Client: My target is a DUF2922 domain-containing protein from Lacticaseibacillus. How can a nanobody grip a site where greasy helix side chains lie beside a loop of amides and aromatic rings?

Target: MLGNLVLTFLDSQNKKRNLTIREIPETVDPEAVKALVELITVQNFFGNDDISWYQSAYSAKLVLTTEKIYFSV

Starting nanobody: QVQLVESGGGLVQAGGSLRLSCAASGSTSSLDSNGWYRQAPGKERELVAAIRLSDDSTYYADSVKGRFTISRDNAKNTVYLQMNSLKPEDTAVYYCAALSIRYIIIYWGQGTQVTVSS

The two are predicted to dock like this:
């Protein structure tokens, strides 16, 4: 099952910013998620000259959605 | 799919130096970053140094700044960690890591032991 990995950071102004990565297997290794978040915060992959968007980690979660079809026409 | 092989660990006296190597093979074109982590017994794995592959910008943990240097050789798909002025508290298993942001994958090496005696 695939879900959306939602990484929440605090930017350099202490506001929350999300980074969402789609199509992540539910079997994703939590240690890989932690390492990914850490590398993002230290390497400044994203942002502009005035604001580092992903300055510190706040949370990470995998959002899974399932459907049960009761009927179709 | 990427394989990482570390080498260069060992036993060294305090104040000494070691150079760790991490050779990458496989689908390395998808990689965005390399890093070195370390884990001492009973402690969590911690990021020591990292290099962004697009522009070679580097990161160092405060505990190793000025003593450790991360570098790479693109032709060999190899990343290095030069460790100088080693201290007993640097004793740990050192792991090479490679990151692909696109696939949300961290590849890990097997680890190499570094032991610094006083």
């Amino acid at each position: 099952m695939l879900g959306n990995l939602v990484l929440t950071f605090l930017d350099s102004q202490n506001k929350k910013r999300n980074l969402t990565i789609r199509e992540i297997p539910e079997t994703v290794d939590p240690e890989a998620v932690k390492a990914l978040v850490e590398l993002i915060t230290v390497q400044n992959f994203f942002g502009n000259d005035d604001i580092s968007w992903y300055q510190s980690a706040y949370s990470a979660k995998l959002v899974l959605t399932t459907e049960k079809i009761y009927f179709s026409v | 799919q990427v394989q990482l092989v570390e080498s260069g660990g060992g036993l060294v006296q305090a104040g000494g130096s070691l150079r760790l190597s991490c050779a990458a093979s496989g689908s390395t074109s998808s990689l965005d970053s390399n890093g070195w982590y370390r884990q001492a017994p009973g402690k969590e794995r911690e990021l020591v140094a990292a290099i962004r592959l697009s522009d070679d910008s580097t990161y160092y943990a405060d505990s190793v700044k000025g003593r450790f240097t991360i570098s790479r050789d693109n032709a060999k798909n190899t990343v290095y960690l030069q460790m100088n002025s080693l201290k007993p508290e640097d004793t740990a298993v050192y792991y090479c890591a490679a990151l692909s942001i696109r696939y949300i994958i961290i590849y890990w090496g097997q680890g190499t032991q570094v032991t610094v005696s006083s």

Consultant: In the starting model, the binder's CDR3 and framework cover the hydrophobic part, while its S33 and R52 hydrogen-bond to the loop. All structures and binding outcomes here are computed, and none is measured. Numbering is sequential along each chain, with no antibody scheme. Each step edits the parent, the best design so far.

Client: Could D to L at position 32, R to D at 52 and Y to I at 59 boost binding?

Consultant: No, they likely reduce it. In the parent, D32 grazes target F45, R52 hydrogen-bonds to the backbone of target Q43 and N44, and Y59 rests on target V42. The variant has no reliable pose, but aspartate cannot replace arginine as a donor, which may matter.

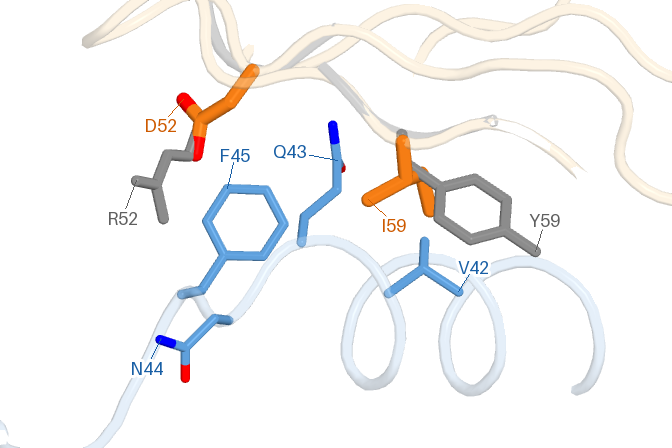
R to D at 52 and Y to I at 59, overlaid on the parent's pose near target V42 through F45, with old side chains gray, new ones orange and target residues blue. Each close-up shows one of several predicted models, with close polar atoms joined by dashes; some don't hold up in repeat predictions, and the text doesn't count them.

Client: Is S to I at position 33, S to K at 57 and I to V at 104 a gain or a loss?

Consultant: Seemingly a gain, so this becomes the parent. In CDR1, position 33 trades a hydrogen bond to target Q43 for packing against L39 and F45. The pose shifts, and K57 in CDR2 takes over R52's backbone bonds. The smaller V104 keeps target I21 and L36 and adds neighbors including L5, I24 and V33. Better hydrophobic fit may help, though no swap is isolated.

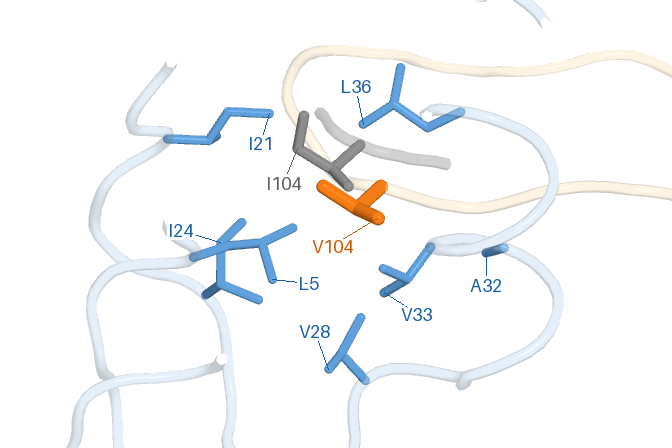
I to V at 104, among target residues including L5, I21, I24 and L36.

Client: I only have budget for improvements. Does Y to V at position 103 with I to F at 105 qualify?

Consultant: It doesn't; predicted binding goes down. Before and after, these CDR3 positions only brush target I24 and A32. Binder Y59 loses its contact with target Q43, but the local contacts don't explain the drop.

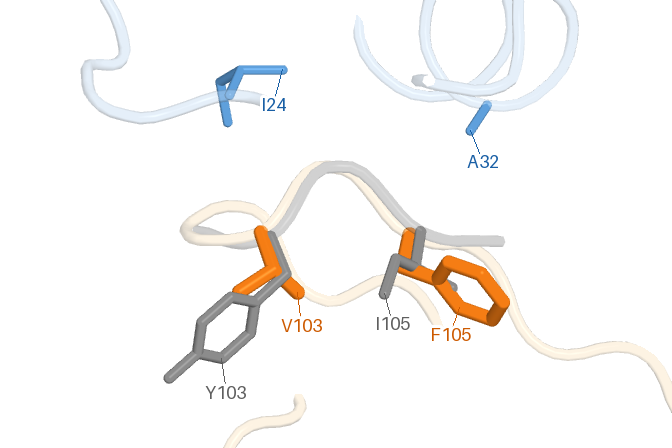
Y to V at 103 and I to F at 105, with target I24 and A32.

Client: I'm considering ordering A to Y at position 50, Y to K at 59 and I to G at 105. Better or worse than the parent?

Consultant: Neither; it is predicted to be about the same, so the parent stays. Y50 reaches target Q43 and F45, K59 trades packing on V42 for backbone bonds to Q43 and N44, and G105 gives up a marginal contact. As the pose shifts, binder I33 and L47 leave target L39, perhaps cancelling the gains.

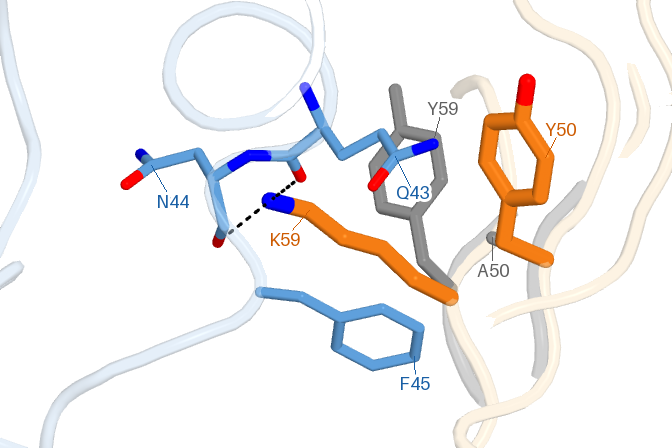
Y to K at 59 and A to Y at 50 near target Q43, N44 and F45, with the old binder overlaid on the new pose.

Client: Any penalty from I to M at position 33, T to L at 58 and R to F at 102?

Consultant: Yes, a predicted penalty, with no dependable pose. T58 and R102 hardly meet the target, whereas I33 sits against its L39 and F45. Disturbing that fit is a plausible cause.

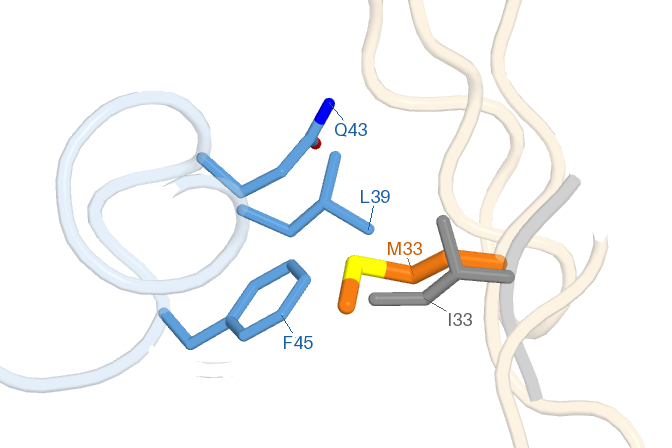
I to M at 33, with target L39, Q43 and F45.

Client: Do I to Y at position 33, R to Y at 52 and Y to E at 59 disrupt association?

Consultant: Yes, severely, in the prediction, and the pose is uncertain. The parent's I33 and R52 both lean on target F45, where two tyrosines may be too bulky. Glutamate also brings a charge to where Y59 covers target V42.

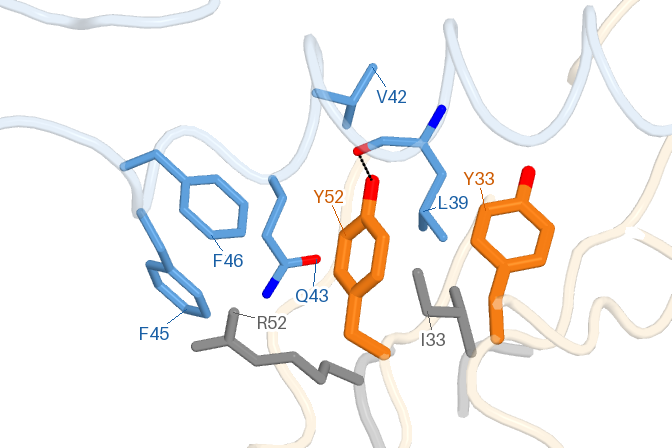
R to Y at 52 and I to Y at 33, near target L39, Q43, F45 and F46.

Client: Could R to V at position 52, Y to H at 59 and R to I at 102 boost binding?

Consultant: No, they likely reduce it sharply. No trustworthy pose emerges. With R102 peripheral, I suspect the shorter CDR2 side chains, which may cover target V42, Q43 and F45 less well.

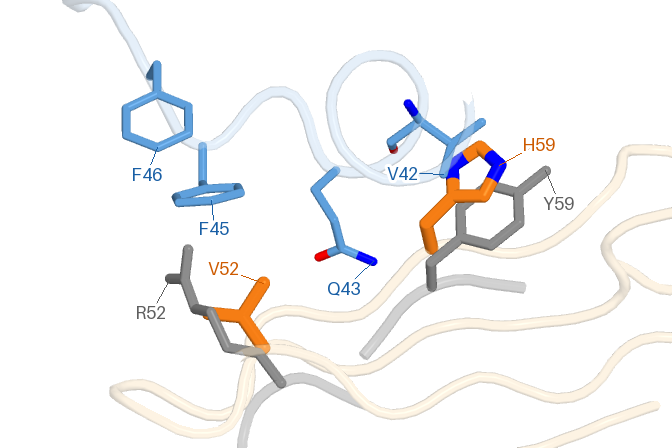
Y to H at 59 and R to V at 52, near target V42, Q43, F45 and F46.

Client: Gain or loss from I to M at position 101 and Y to P at 103?

Consultant: Seemingly a large gain, and both carry forward. In CDR3, I101 touches target L36, while the longer, flexible M101 reaches I40, F46 and Y54 in a shifted pose. Binder D32 and I33 also gain target F46, and framework Y37 bonds to the backbone of target A35, though K57 loses its N44 bond. P103 replaces a glancing contact with none that lasts, but may stiffen the loop, so the credit cannot be divided.

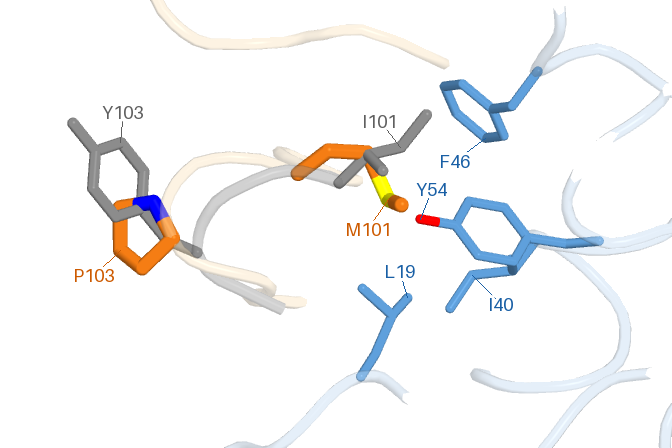
I to M at 101 and Y to P at 103 near target I40, F46 and Y54, with the old binder overlaid on the new pose.

Client: Does D to G at position 56, S to R at 100 and I to L at 106 earn a place in my budget?

Consultant: It does; predicted binding goes up, giving a new parent. Positions 56 and 100 make no lasting target contact either way. L106 keeps target L36 and adds A35, perhaps fitting the helix better. Binder L99 and V104 lose target I40 and L19 respectively, so the contacts explain this only partly.

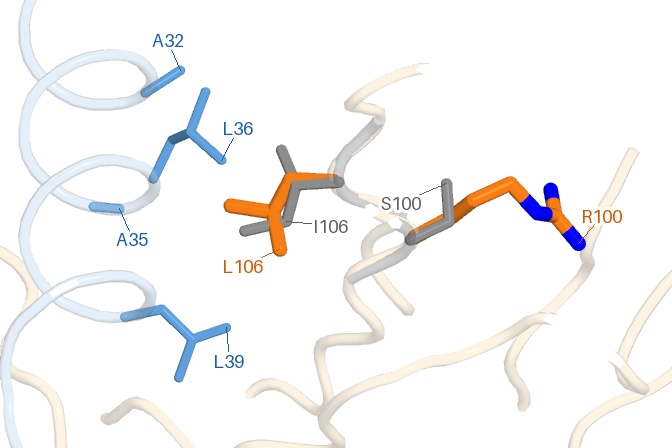
I to L at 106 and S to R at 100, with target A32, A35, L36 and L39.

Client: Would an order with D to I at position 32, I to V at 33 and R to F at 52 bind better or worse?

Consultant: Far worse, by prediction. I32 loses target F46, and V33 keeps L39 but loses both phenylalanines. The parent's R52 packs against target F45 and bonds to its backbone; F52 cannot donate that bond and meets Q43 instead. The pose shifts, apparently releasing the aromatic pair.

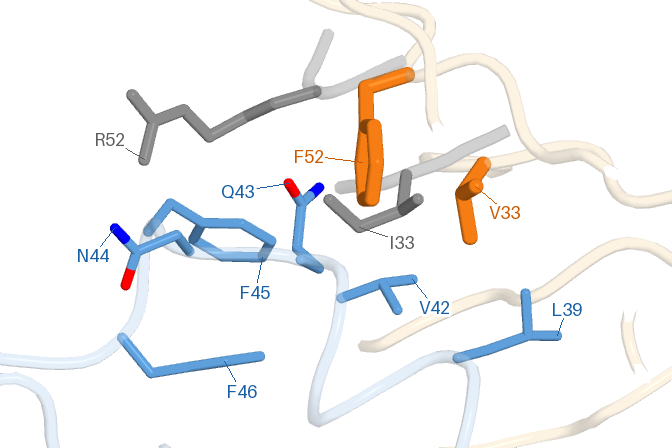
R to F at 52 and I to V at 33, near target L39, Q43, F45 and F46.

Client: Any penalty from R to Y at position 52 and L to S at 106?

Consultant: Yes, a heavy predicted one, with no credible pose. The swaps remove the arginine that holds target F45 and put a small polar group where leucine covers target A35 and L36. Either could be costly.

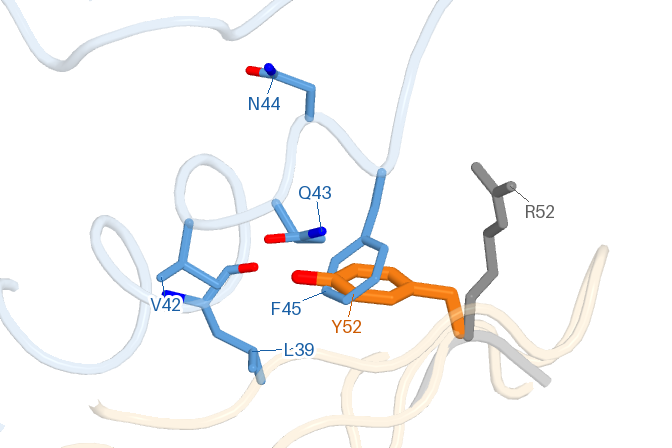
R to Y at 52, overlaid on the parent's pose near target L39 and V42 through F45.

Client: Do A to F at position 50, R to F at 52 and M to Y at 101 disrupt association?

Consultant: Yes, the model suggests strong disruption and cannot place the binder confidently. A50 and R52 already touch target F45, and M101 fits against I40, F46 and Y54. Three rigid rings may crowd these spaces.

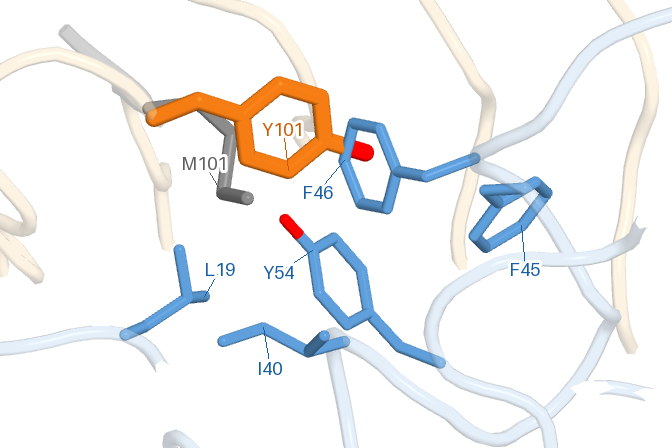
M to Y at 101, overlaid on the parent's pose near target I40, F46 and Y54.

Client: Could I to Y at position 33, K to D at 57 and L to K at 106 boost binding?

Consultant: No, it likely falls steeply, and the pose is unresolved. Tyrosine may overfill I33's niche, aspartate cannot donate K57's bond to the target Q43 backbone, and lysine brings charge to target A35 and L36.

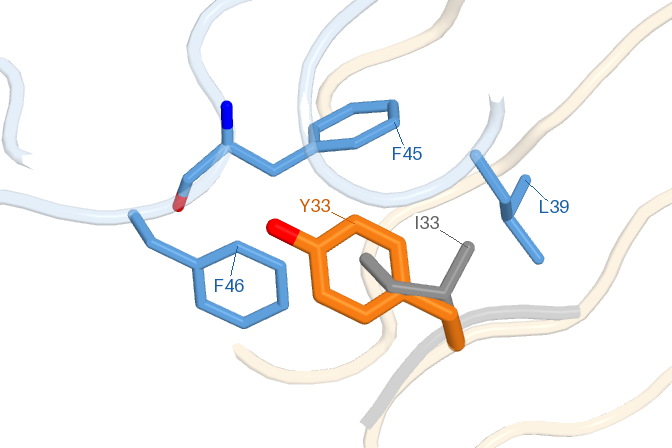
I to Y at 33, overlaid on the parent's pose near target L39, F45 and F46.

Client: Is K to R at position 57, Y to G at 59 and L to I at 99 a gain or a loss?

Consultant: Seemingly a large loss. R57 keeps the backbone bond to target Q43, but glycine gives up nearly all of Y59's packing on V42 and Q43. I99 keeps target L39 and exchanges F46 for L36 and I40. Either lost contact could be responsible.

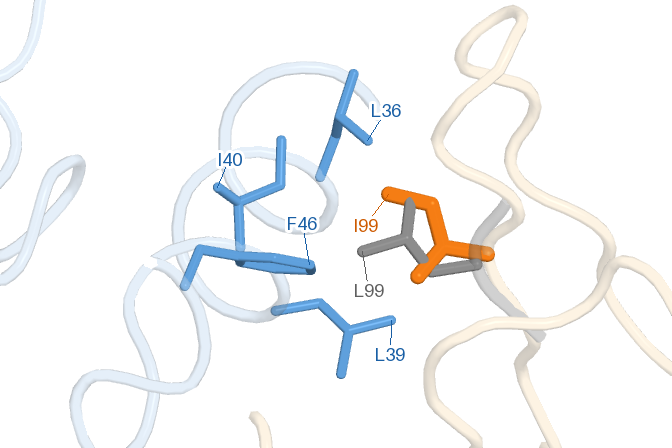
L to I at 99, with target L36, L39, I40 and F46.

Client: Does R to K at position 52, Y to G at 59 and L to F at 99 qualify for my budget?

Consultant: It doesn't; predicted binding goes far down. K52 preserves arginine's contacts with target F45, yet G59 again leaves V42 poorly covered, and F99 also trades F46 for L36 and I40. Binder D32 loses target F46 too. Keeping a donor at 52 seems insufficient when this packing goes.

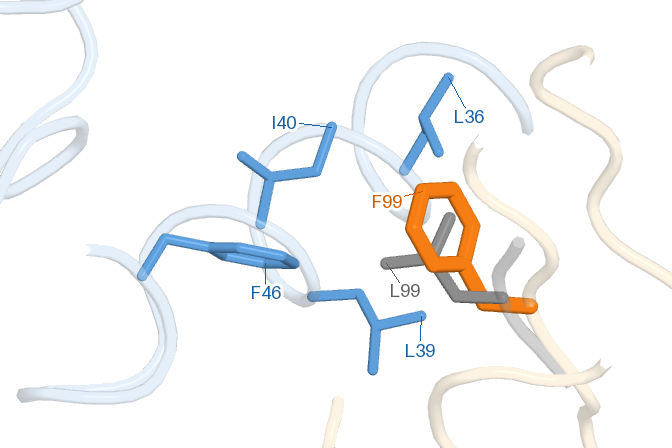
L to F at 99, with target L36, L39, I40 and F46.

Client: Should I order R to L at position 52 with Y to W at 59? Better or worse?

Consultant: Worse; predicted binding drops. W59 still covers target V42 and Q43, and L52 still touches F45 but cannot bond to its backbone. Binder K57 also loses its Q43 bond, and L99 its F46 contact. Packing alone seems a poor substitute for those bonds.

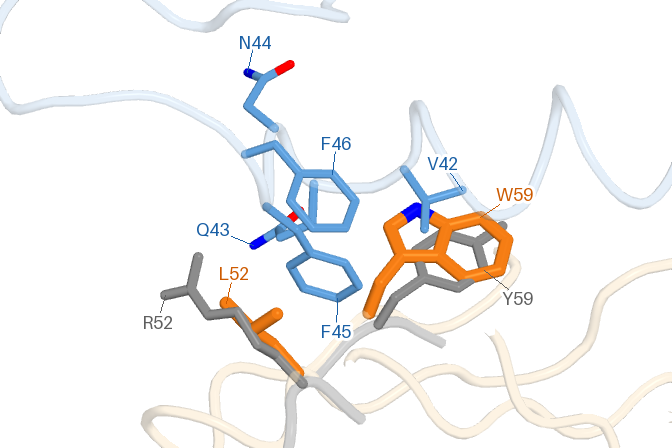
Y to W at 59 and R to L at 52, near target V42 through F46.

Client: Which design comes out on top, and what does this target want?

Consultant: The one combining steps 2, 8 and 9, predicted to bind far better than the start, with a confidently modelled interface.

Final nanobody: QVQLVESGGGLVQAGGSLRLSCAASGSTSSLDINGWYRQAPGKERELVAAIRLSDGKTYYADSVKGRFTISRDNAKNTVYLQMNSLKPEDTAVYYCAALRMRPVILYWGQGTQVTVSS

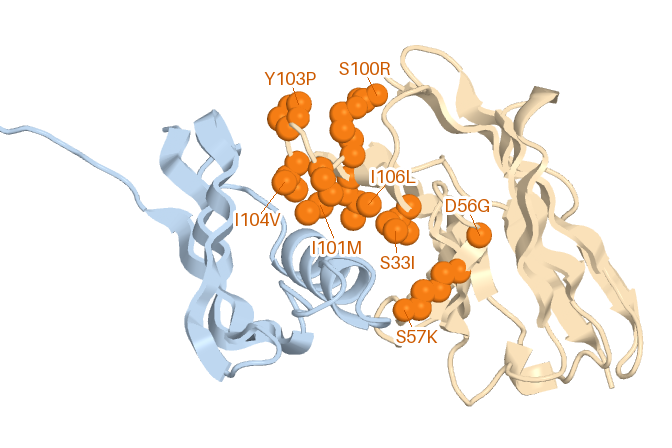
The final complex, with the target pale blue, the binder pale orange and side chains differing from the start as orange spheres.

Consultant: The predictions favor aliphatic side chains on the hydrophobic surface: binder I33 against target L39, F45 and F46, L99 against L39 and F46, and flexible M101 against I40, F46 and Y54. Binder V104 covers target I21 and L36, while L106 and framework Y37, L47 and W108 line the helix.

At the target's loop, they favor long donors, binder R52 and K57, bonding to the F45 and Q43 backbone, with Y59 covering V42. Every variant replacing R52 fares worse, though always alongside other swaps.

They disfavor tyrosine at 33, rings at 52, acids at 52, 57 or 59, glycine at 59 and polar residues at 106. Since swaps come in groups, each of these preferences is an inference.